# Reading a Helical Binder Against a Polyketide Cyclase/Dehydrase

The target is a polyketide cyclase/dehydrase from Actinomycetospora, and the sequence shown may be one domain of it.

Target sequence: MTRGQRGARIVPVTQTRFVATTIRRDWREVYAYAADPRHLVAWASGLAEARVSEDPDRPGTWLADSPMGRVEVVFAPPNDLGVLDHTVRLPDGVEVPNPLRVVPLGDGAEVVFHVRHRDGTSDEEFAADADHVARDLEALRRTLESG

The binder is a 94-residue minibinder, and its starting sequence is: SEEEVEELVAGFREFVRRFLREVARREPGLDPEEAERELLELLRRFLRHAPSGVSISERAYMFYKMLMYLAPGAPWEEARESLERNVEAAERLR

Predicted structure:
Amino acid sequence: MTRGQRGARIVPVTQTRFVATTIRRDWREVYAYAADPRHLVAWASGLAEARVSEDPDRPGTWLADSPMGRVEVVFAPPNDLGVLDHTVRLPDGVEVPNPLRVVPLGDGAEVVFHVRHRDGTSDEEFAADADHVARDLEALRRTLESG
Amino acid sequence: SEEEVEELVAGFREFVRRFLREVARREPGLDPEEAERELLELLRRFLRHAPSGVSISERAYMFYKMLMYLAPGAPWEEARESLERNVEAAERLR
Repeated sequence: MTRGQRGARIVPVTQTRFVATTIRRDWREVYAYAADPRHLVAWASGLAEARVSEDPDRPGTWLADSPMGRVEVVFAPPNDLGVLDHTVRLPDGVEVPNPLRVVPLGDGAEVVFHVRHRDGTSDEEFAADADHVARDLEALRRTLESG
Repeated sequence: SEEEVEELVAGFREFVRRFLREVARREPGLDPEEAERELLELLRRFLRHAPSGVSISERAYMFYKMLMYLAPGAPWEEARESLERNVEAAERLR
């Protein structure tokens, strides 16, 4: 048996989409805005529905109320590389990673989200997820470019 | 299990009700009670067809994300059709 053949090759190669937007603001300003967990959670999940608070015992871990129960959002530590990766931990302990990067682009920024096709889910679900991310990135752009 | 499905549906009921009140504000012809029943039934179907290796919590999170996509004000009929297509695709796949 060679190269964990079917599983490893199929999942990493065929099932990632990069969804991006460009923002006409300095990339450090974009990073600083998006790195605030209050902005990121609200931006990605709808402002009116999220209550978030940092876990006092685990700095960097944020608690959010949701219809699924209490979820945890763990952010990458502050950095100078534009890394905004965050992991959503569901009540049953399942972790959903969300790679997110802010990249310098001239005088502005490019924001890139990695959308992954969860193995076993439909192509329609994957397309919907990508569309959701694209709308979130557009909302972020509008917010940052209007202010 | 059916118990887990119904627990998650119960957890979603108030959220779905609030979501549909906001939609009804934009679309006065919408019957929010009928829409709520339709939406919760779509949730039940979606949860019952979780793929192998996908926990019911992760599946509920997928549905939650689809609803948050609709929050920016898509017309209800379009939103409902999109959700239904995703649920039907899930049912065909597994």

Every structure and every statement about binding here comes from computation; nothing was measured in a laboratory.

## The Arg118 edge and the Met68 patch

The first mutant carries two mutations, phenylalanine 46 to leucine and valine 54 to isoleucine. In the starting design, Phe46 in the binder's helix 2 lies against the target's Glu125, while Val54, in a loop, rests on the target's Arg118. The double mutant is inferior by the score, so the starting design remains the best design so far. Leu46 nearly loses Glu125, and Ile54 shifts from Arg118 to the target's Gly120 and Thr121. Leucine's smaller side chain may explain the weaker contact at 46, but the two mutations cannot be judged separately.

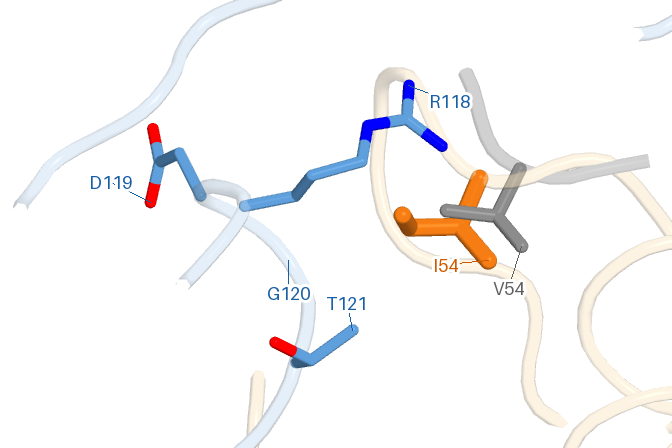
Valine 54 to isoleucine, with the old side chain in gray, the new one in orange, and the target's Arg118, Asp119, Gly120 and Thr121 in blue. In every panel, a dashed line is a polar contact in that particular model; the description keeps to bonds found in a majority of the models.

The next mutation is leucine 93 to glutamate. Leu93 sits in helix 4 of the binder and contacts the target's Thr121 and Ser122. By the score the mutant is level with the best design so far, which stays in place. Glu93 keeps Ser122 but gives up Thr121. Both target residues are polar, which probably helps this spot accept a charged side chain in place of a greasy one.

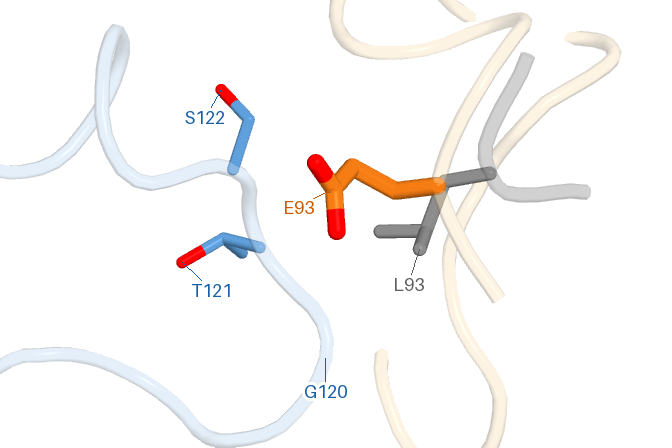
Leucine 93 to glutamate, near the target's Gly120, Thr121 and Ser122.

Tyrosine 61 to methionine comes next. Tyr61, in helix 3 of the binder, covers a hydrophobic group on the target: Met68, Val88, Leu90 and Val96. The mutant is inferior by the score and is not carried forward. Met61 still meets Met68 and Leu90 but no longer reaches Val88 or Val96, and several neighboring binder residues lose Arg118 as well. The likely reason is that methionine lacks the broad aromatic surface that tyrosine spreads over this patch.

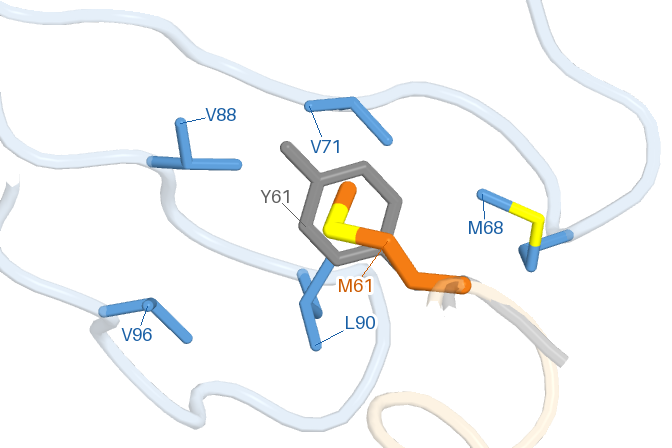
Tyrosine 61 to methionine, beside the target's Met68, Val71, Val88, Leu90 and Val96.

## The Leu90 strand and the Glu124 helix

Another mutant combines serine 57 to tyrosine with asparagine 86 to tyrosine. Ser57, in helix 3, makes small contacts with the target's Leu90 and Asp92. Asn86, in helix 4, uses its side chain to hydrogen-bond to the backbone of the target's Glu125. This mutant is superior by the score and becomes the best design so far. Tyr57 now touches Met68, Leu90, Pro91 and Asp92, and Tyr86 trades the hydrogen bond for contact with Glu124 and Ala128. The larger aromatic side chains probably help by covering more of the target, though the gain belongs to the pair and not to either one alone.

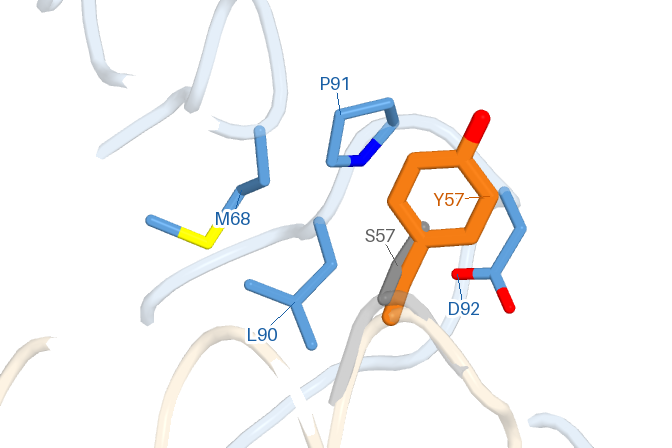
Serine 57 to tyrosine, against the target's Met68, Leu90, Pro91 and Asp92.

In the next mutant, tyrosine 61 changes to arginine and tyrosine 69 to tryptophan. Tyr61 still covers Met68, Val88, Leu90 and Val96. Tyr69, also in helix 3, contacts the target's Ser45, Gly46, His132 and Asp136, with side-chain hydrogen bonds to Asp136 and to the backbone of Gly46. The double mutant is far inferior by the score, and the best design so far is unchanged. Arg61 keeps Met68 and Val88 but loses Leu90 and Val96; Trp69 holds His132 and Arg135 but loses Ser45, Gly46 and Asp136. A charged side chain is a poor match for a hydrophobic patch, which may account for part of the drop, but the share due to tryptophan is unknown.

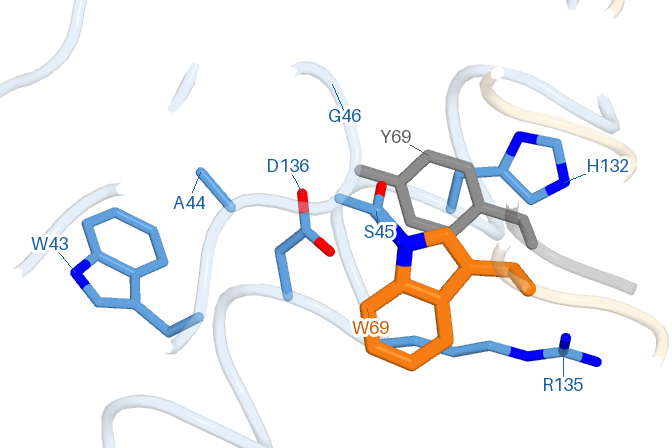
Tyrosine 69 to tryptophan, near the target's Trp43, Ala44, Ser45, Gly46, His132, Arg135 and Asp136.

The following mutant pairs glutamate 22 to arginine, in helix 1, with alanine 50 to glycine, in a loop. Neither original residue has a steady contact with the target. The mutant is superior by the score and becomes the best design so far. Arg22 forms a salt bridge with the target's Glu49, whereas Gly50 still touches nothing steadily. Replacing a negative charge with a positive one near an acidic residue is the likelier source of the gain, but the glycine was never tested apart from it.

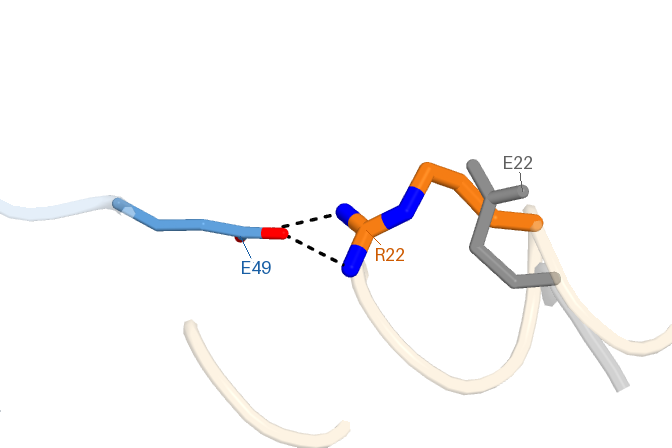
Glutamate 22 to arginine, facing the target's Glu49.

## Phe12 and the neighboring contacts

Phenylalanine 12 to arginine is made on its own. Phe12, in helix 1 of the binder, lies against the target's Pro67 and Met68. The mutant is far inferior by the score and is set aside. Arg12 keeps Met68, adding a side-chain hydrogen bond to its backbone, but loses Pro67. The new hydrogen bond apparently does not make up for putting a charge where an aromatic ring met two hydrophobic residues.

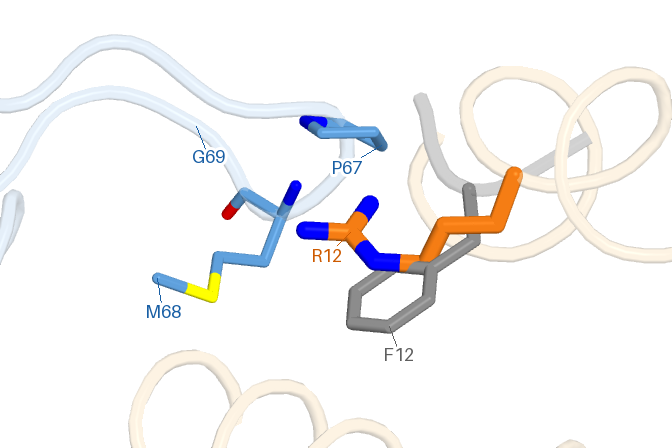
Phenylalanine 12 to arginine, beside the target's Pro67, Met68 and Gly69.

Two helix 3 mutations come next: glutamate 58 to glutamine and tyrosine 64 to phenylalanine. Glu58 touches the target's Leu90 and forms a salt bridge with Arg118; Tyr64 contacts Gly46, Leu47, Pro67 and Met68. The mutant is level by the score, and the best design so far is kept. Gln58 retains only Leu90, and Phe64 retains Pro67 and Met68. Glutamine has no charge with which to hold the salt bridge, yet the contacts do not show why its loss goes without a visible penalty.

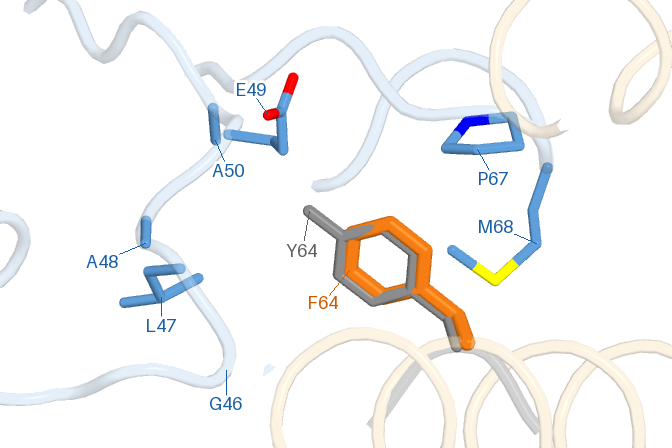
Tyrosine 64 to phenylalanine, near the target's Gly46, Leu47, Ala48, Glu49, Ala50, Pro67 and Met68.

Position 12 changes again, this time phenylalanine 12 to leucine, together with lysine 65 to arginine in helix 3. Phe12 contacts Pro67 and Met68, while Lys65 has only slight contact with the target's Ser45, Gly46, Asp129 and His132. This mutant is far inferior by the score, so it is not carried forward. Leu12 still meets both of its target residues, and Arg65 gains a salt bridge with Asp129. Leucine's smaller, nonaromatic side chain may fill the Pro67 and Met68 site less well, but the effect of Arg65 cannot be separated from it.

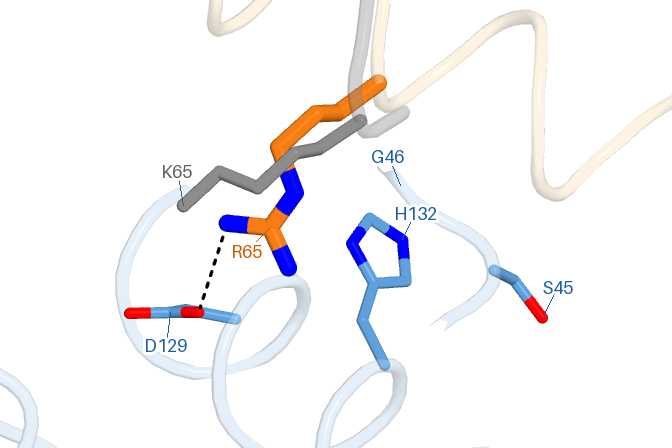
Lysine 65 to arginine, near the target's Ser45, Gly46, Asp129 and His132.

The next mutant joins arginine 22 to alanine with tyrosine 69 to lysine. Arg22 holds its salt bridge with Glu49, and Tyr69 contacts Asp131, His132 and Arg135, with a hydrogen bond to Arg135. The mutant is inferior by the score, and the best design so far stands. Ala22 has no steady contact, while Lys69 keeps His132 and forms a salt bridge with Asp136. Alanine cannot replace arginine's charge, and lysine cannot replace tyrosine's ring; either loss, or both, could lie behind the result.

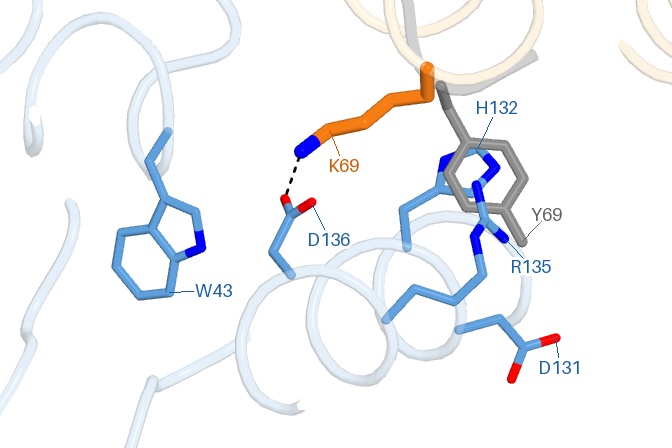
Tyrosine 69 to lysine, near the target's Trp43, Asp131, His132, Arg135 and Asp136.

## The Glu125 helix

Phenylalanine 46 to lysine is a single mutation in helix 2 of the binder. Phe46 lies against the target's Glu125. The mutant is superior by the score and becomes the best design so far. Lys46 forms a salt bridge with Glu125, and the binder's Met66 now contacts Glu125 and Ala128. Opposite charges probably suit this position better than a hydrophobic ring beside an acidic residue.

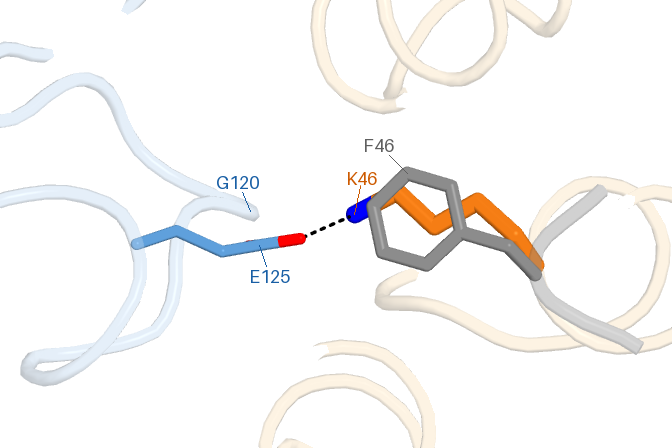
Phenylalanine 46 to lysine, near the target's Gly120 and Glu125.

Serine 55 to asparagine, in a loop, is then combined with tyrosine 86 to asparagine, in helix 4. Ser55 hydrogen-bonds to the target's Asp92 and touches Val94; Tyr86 contacts Glu124, Glu125 and Ala128. The mutant is far inferior by the score and is dropped. Asn55 keeps the hydrogen bond but loses Val94, while Asn86 has only faint contact with its three former partners. The loss of tyrosine's large ring is a plausible cause, though asparagine 55 may contribute.

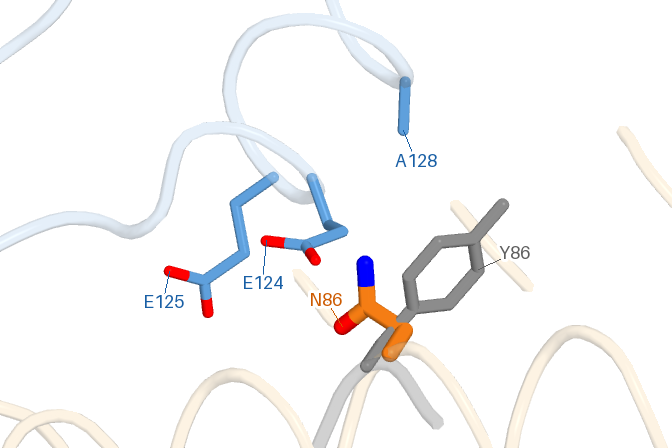
Tyrosine 86 to asparagine, beside the target's Glu124, Glu125 and Ala128.

## Pro67, Met68 and the surrounding loops

The next mutation is phenylalanine 12 to isoleucine, replacing the ring that touches Pro67 and Met68. The mutant is inferior by the score, leaving the best design so far as it was. Ile12 keeps Pro67 but loses Met68, and nearby Tyr57 and Ala60 also lose Met68. A smaller side chain with no aromatic ring probably covers too little here.

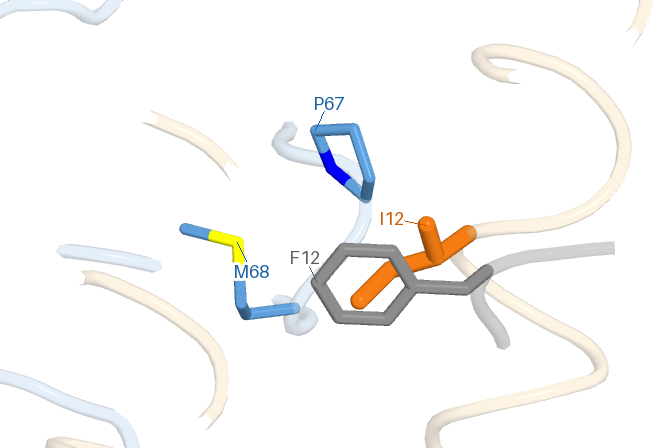
Phenylalanine 12 to isoleucine, beside the target's Pro67 and Met68.

Phenylalanine 12 to tryptophan is paired with leucine 93 to methionine. Phe12 contacts Pro67 and Met68, and Leu93 contacts Gly120, Thr121 and Ser122. The mutant is level by the score and does not replace the best design so far. Trp12 keeps both contacts and adds a side-chain hydrogen bond to the backbone of Pro67; Met93 keeps all three of its own. Each new side chain is likely close enough in character to the old one to do the same job.

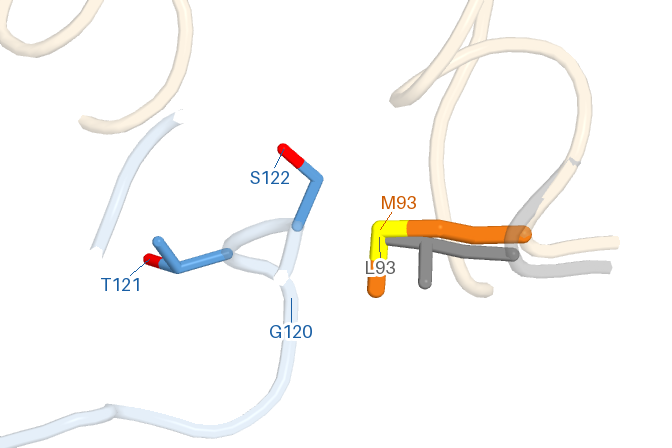
Leucine 93 to methionine, near the target's Gly120, Thr121 and Ser122.

Phenylalanine 12 to tryptophan is also made alone, against the same Pro67 and Met68 contacts. Again the result is level by the score, with no change to the best design so far. Trp12 makes the same contacts and the same added hydrogen bond, while Tyr57 loses Met68. Another large aromatic side chain appears to serve here about as well as phenylalanine.

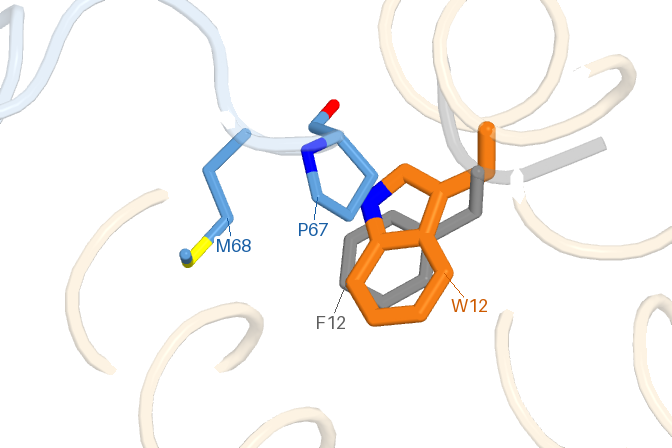
Phenylalanine 12 to tryptophan, against the target's Pro67 and Met68.

Two helix 3 methionines change together: methionine 62 to lysine and methionine 66 to asparagine. Met62 touches the target's Thr121 and Glu125, and Met66 touches Glu125 and Ala128. The mutant is level by the score and is not carried forward. Lys62 gives up Glu125 but hydrogen-bonds to Thr121 and to the backbone of Gly120, while Asn66 has little contact left. The new polar contacts may offset what is lost, but the pair does not reveal the balance.

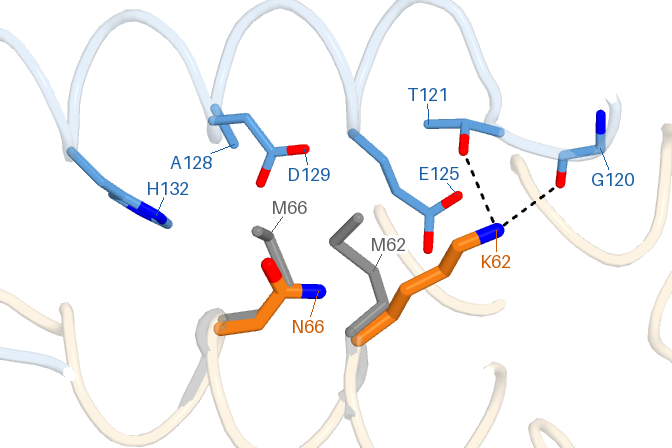
Methionine 62 to lysine and methionine 66 to asparagine, near the target's Gly120, Thr121, Glu125, Ala128, Asp129 and His132.

Another mutant combines glycine 53 to histidine, in a loop, with alanine 60 to valine, in helix 3. Gly53 has only a slight contact with the target's Arg9, and Ala60 touches Met68. The mutant is level by the score, so the best design so far holds its place. His53 gains a hydrogen bond to Asp119, and Val60 keeps Met68. The contacts do not explain why the added hydrogen bond brings no visible gain.

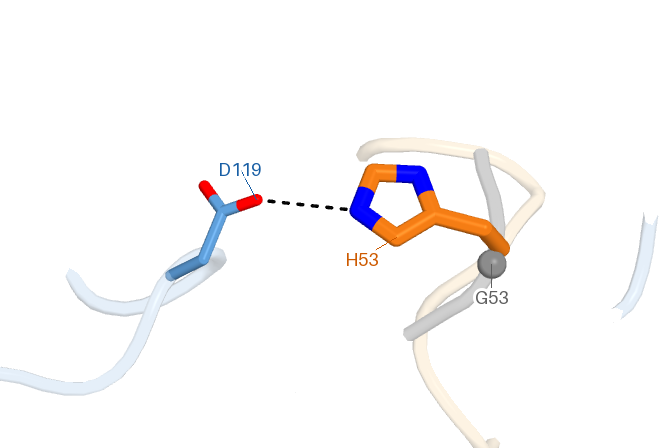
Glycine 53 to histidine, near the target's Asp119.

## The final design

The overall best is the design that gained lysine 46. It also carries Arg22, Gly50, Tyr57 and Tyr86, and it is far superior to the starting design by the score.

Final sequence: SEEEVEELVAGFREFVRRFLRRVARREPGLDPEEAERELLELLRRKLRHGPSGVSIYERAYMFYKMLMYLAPGAPWEEARESLERYVEAAERLR

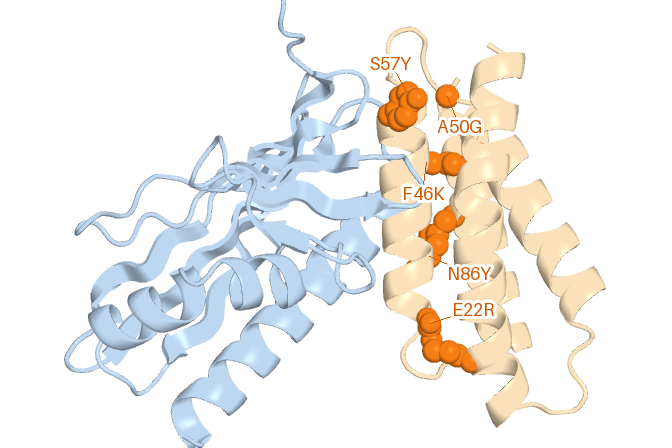
The whole final complex, with the target in pale blue, the binder in pale orange, and the side chains that differ from the start as orange spheres.

## What this target wants from a binder

The predictions favor a large aromatic side chain at binder position 12, against the target's Pro67 and Met68. Phenylalanine and tryptophan score level there; isoleucine and arginine are each inferior alone, and leucine fails in company with another mutation. Position 61 favors tyrosine over methionine across Met68, Val88, Leu90 and Val96, and arginine also does badly there, though only in a pair.

Where the target is acidic, basic side chains look useful. Lysine 46, opposite Glu125, has the clearest support because it was tested alone. Arginine 22, opposite Glu49, is promising, but it was always changed alongside another residue. The same caution applies to the tyrosines at 57 and 86, which improve the design together, and to Tyr69, whose replacements score worse only in double mutants.

Other positions look more forgiving. Position 93 accepts leucine, glutamate or methionine with little predicted change, and the paired mutations at 58 and 64, at 62 and 66, and at 53 and 60 are level too. What the predictions advise against is a charge or a small side chain at position 12, the loss of the tyrosine at 61, and the assumption that a new hydrogen bond or salt bridge will by itself repay lost hydrophobic contact.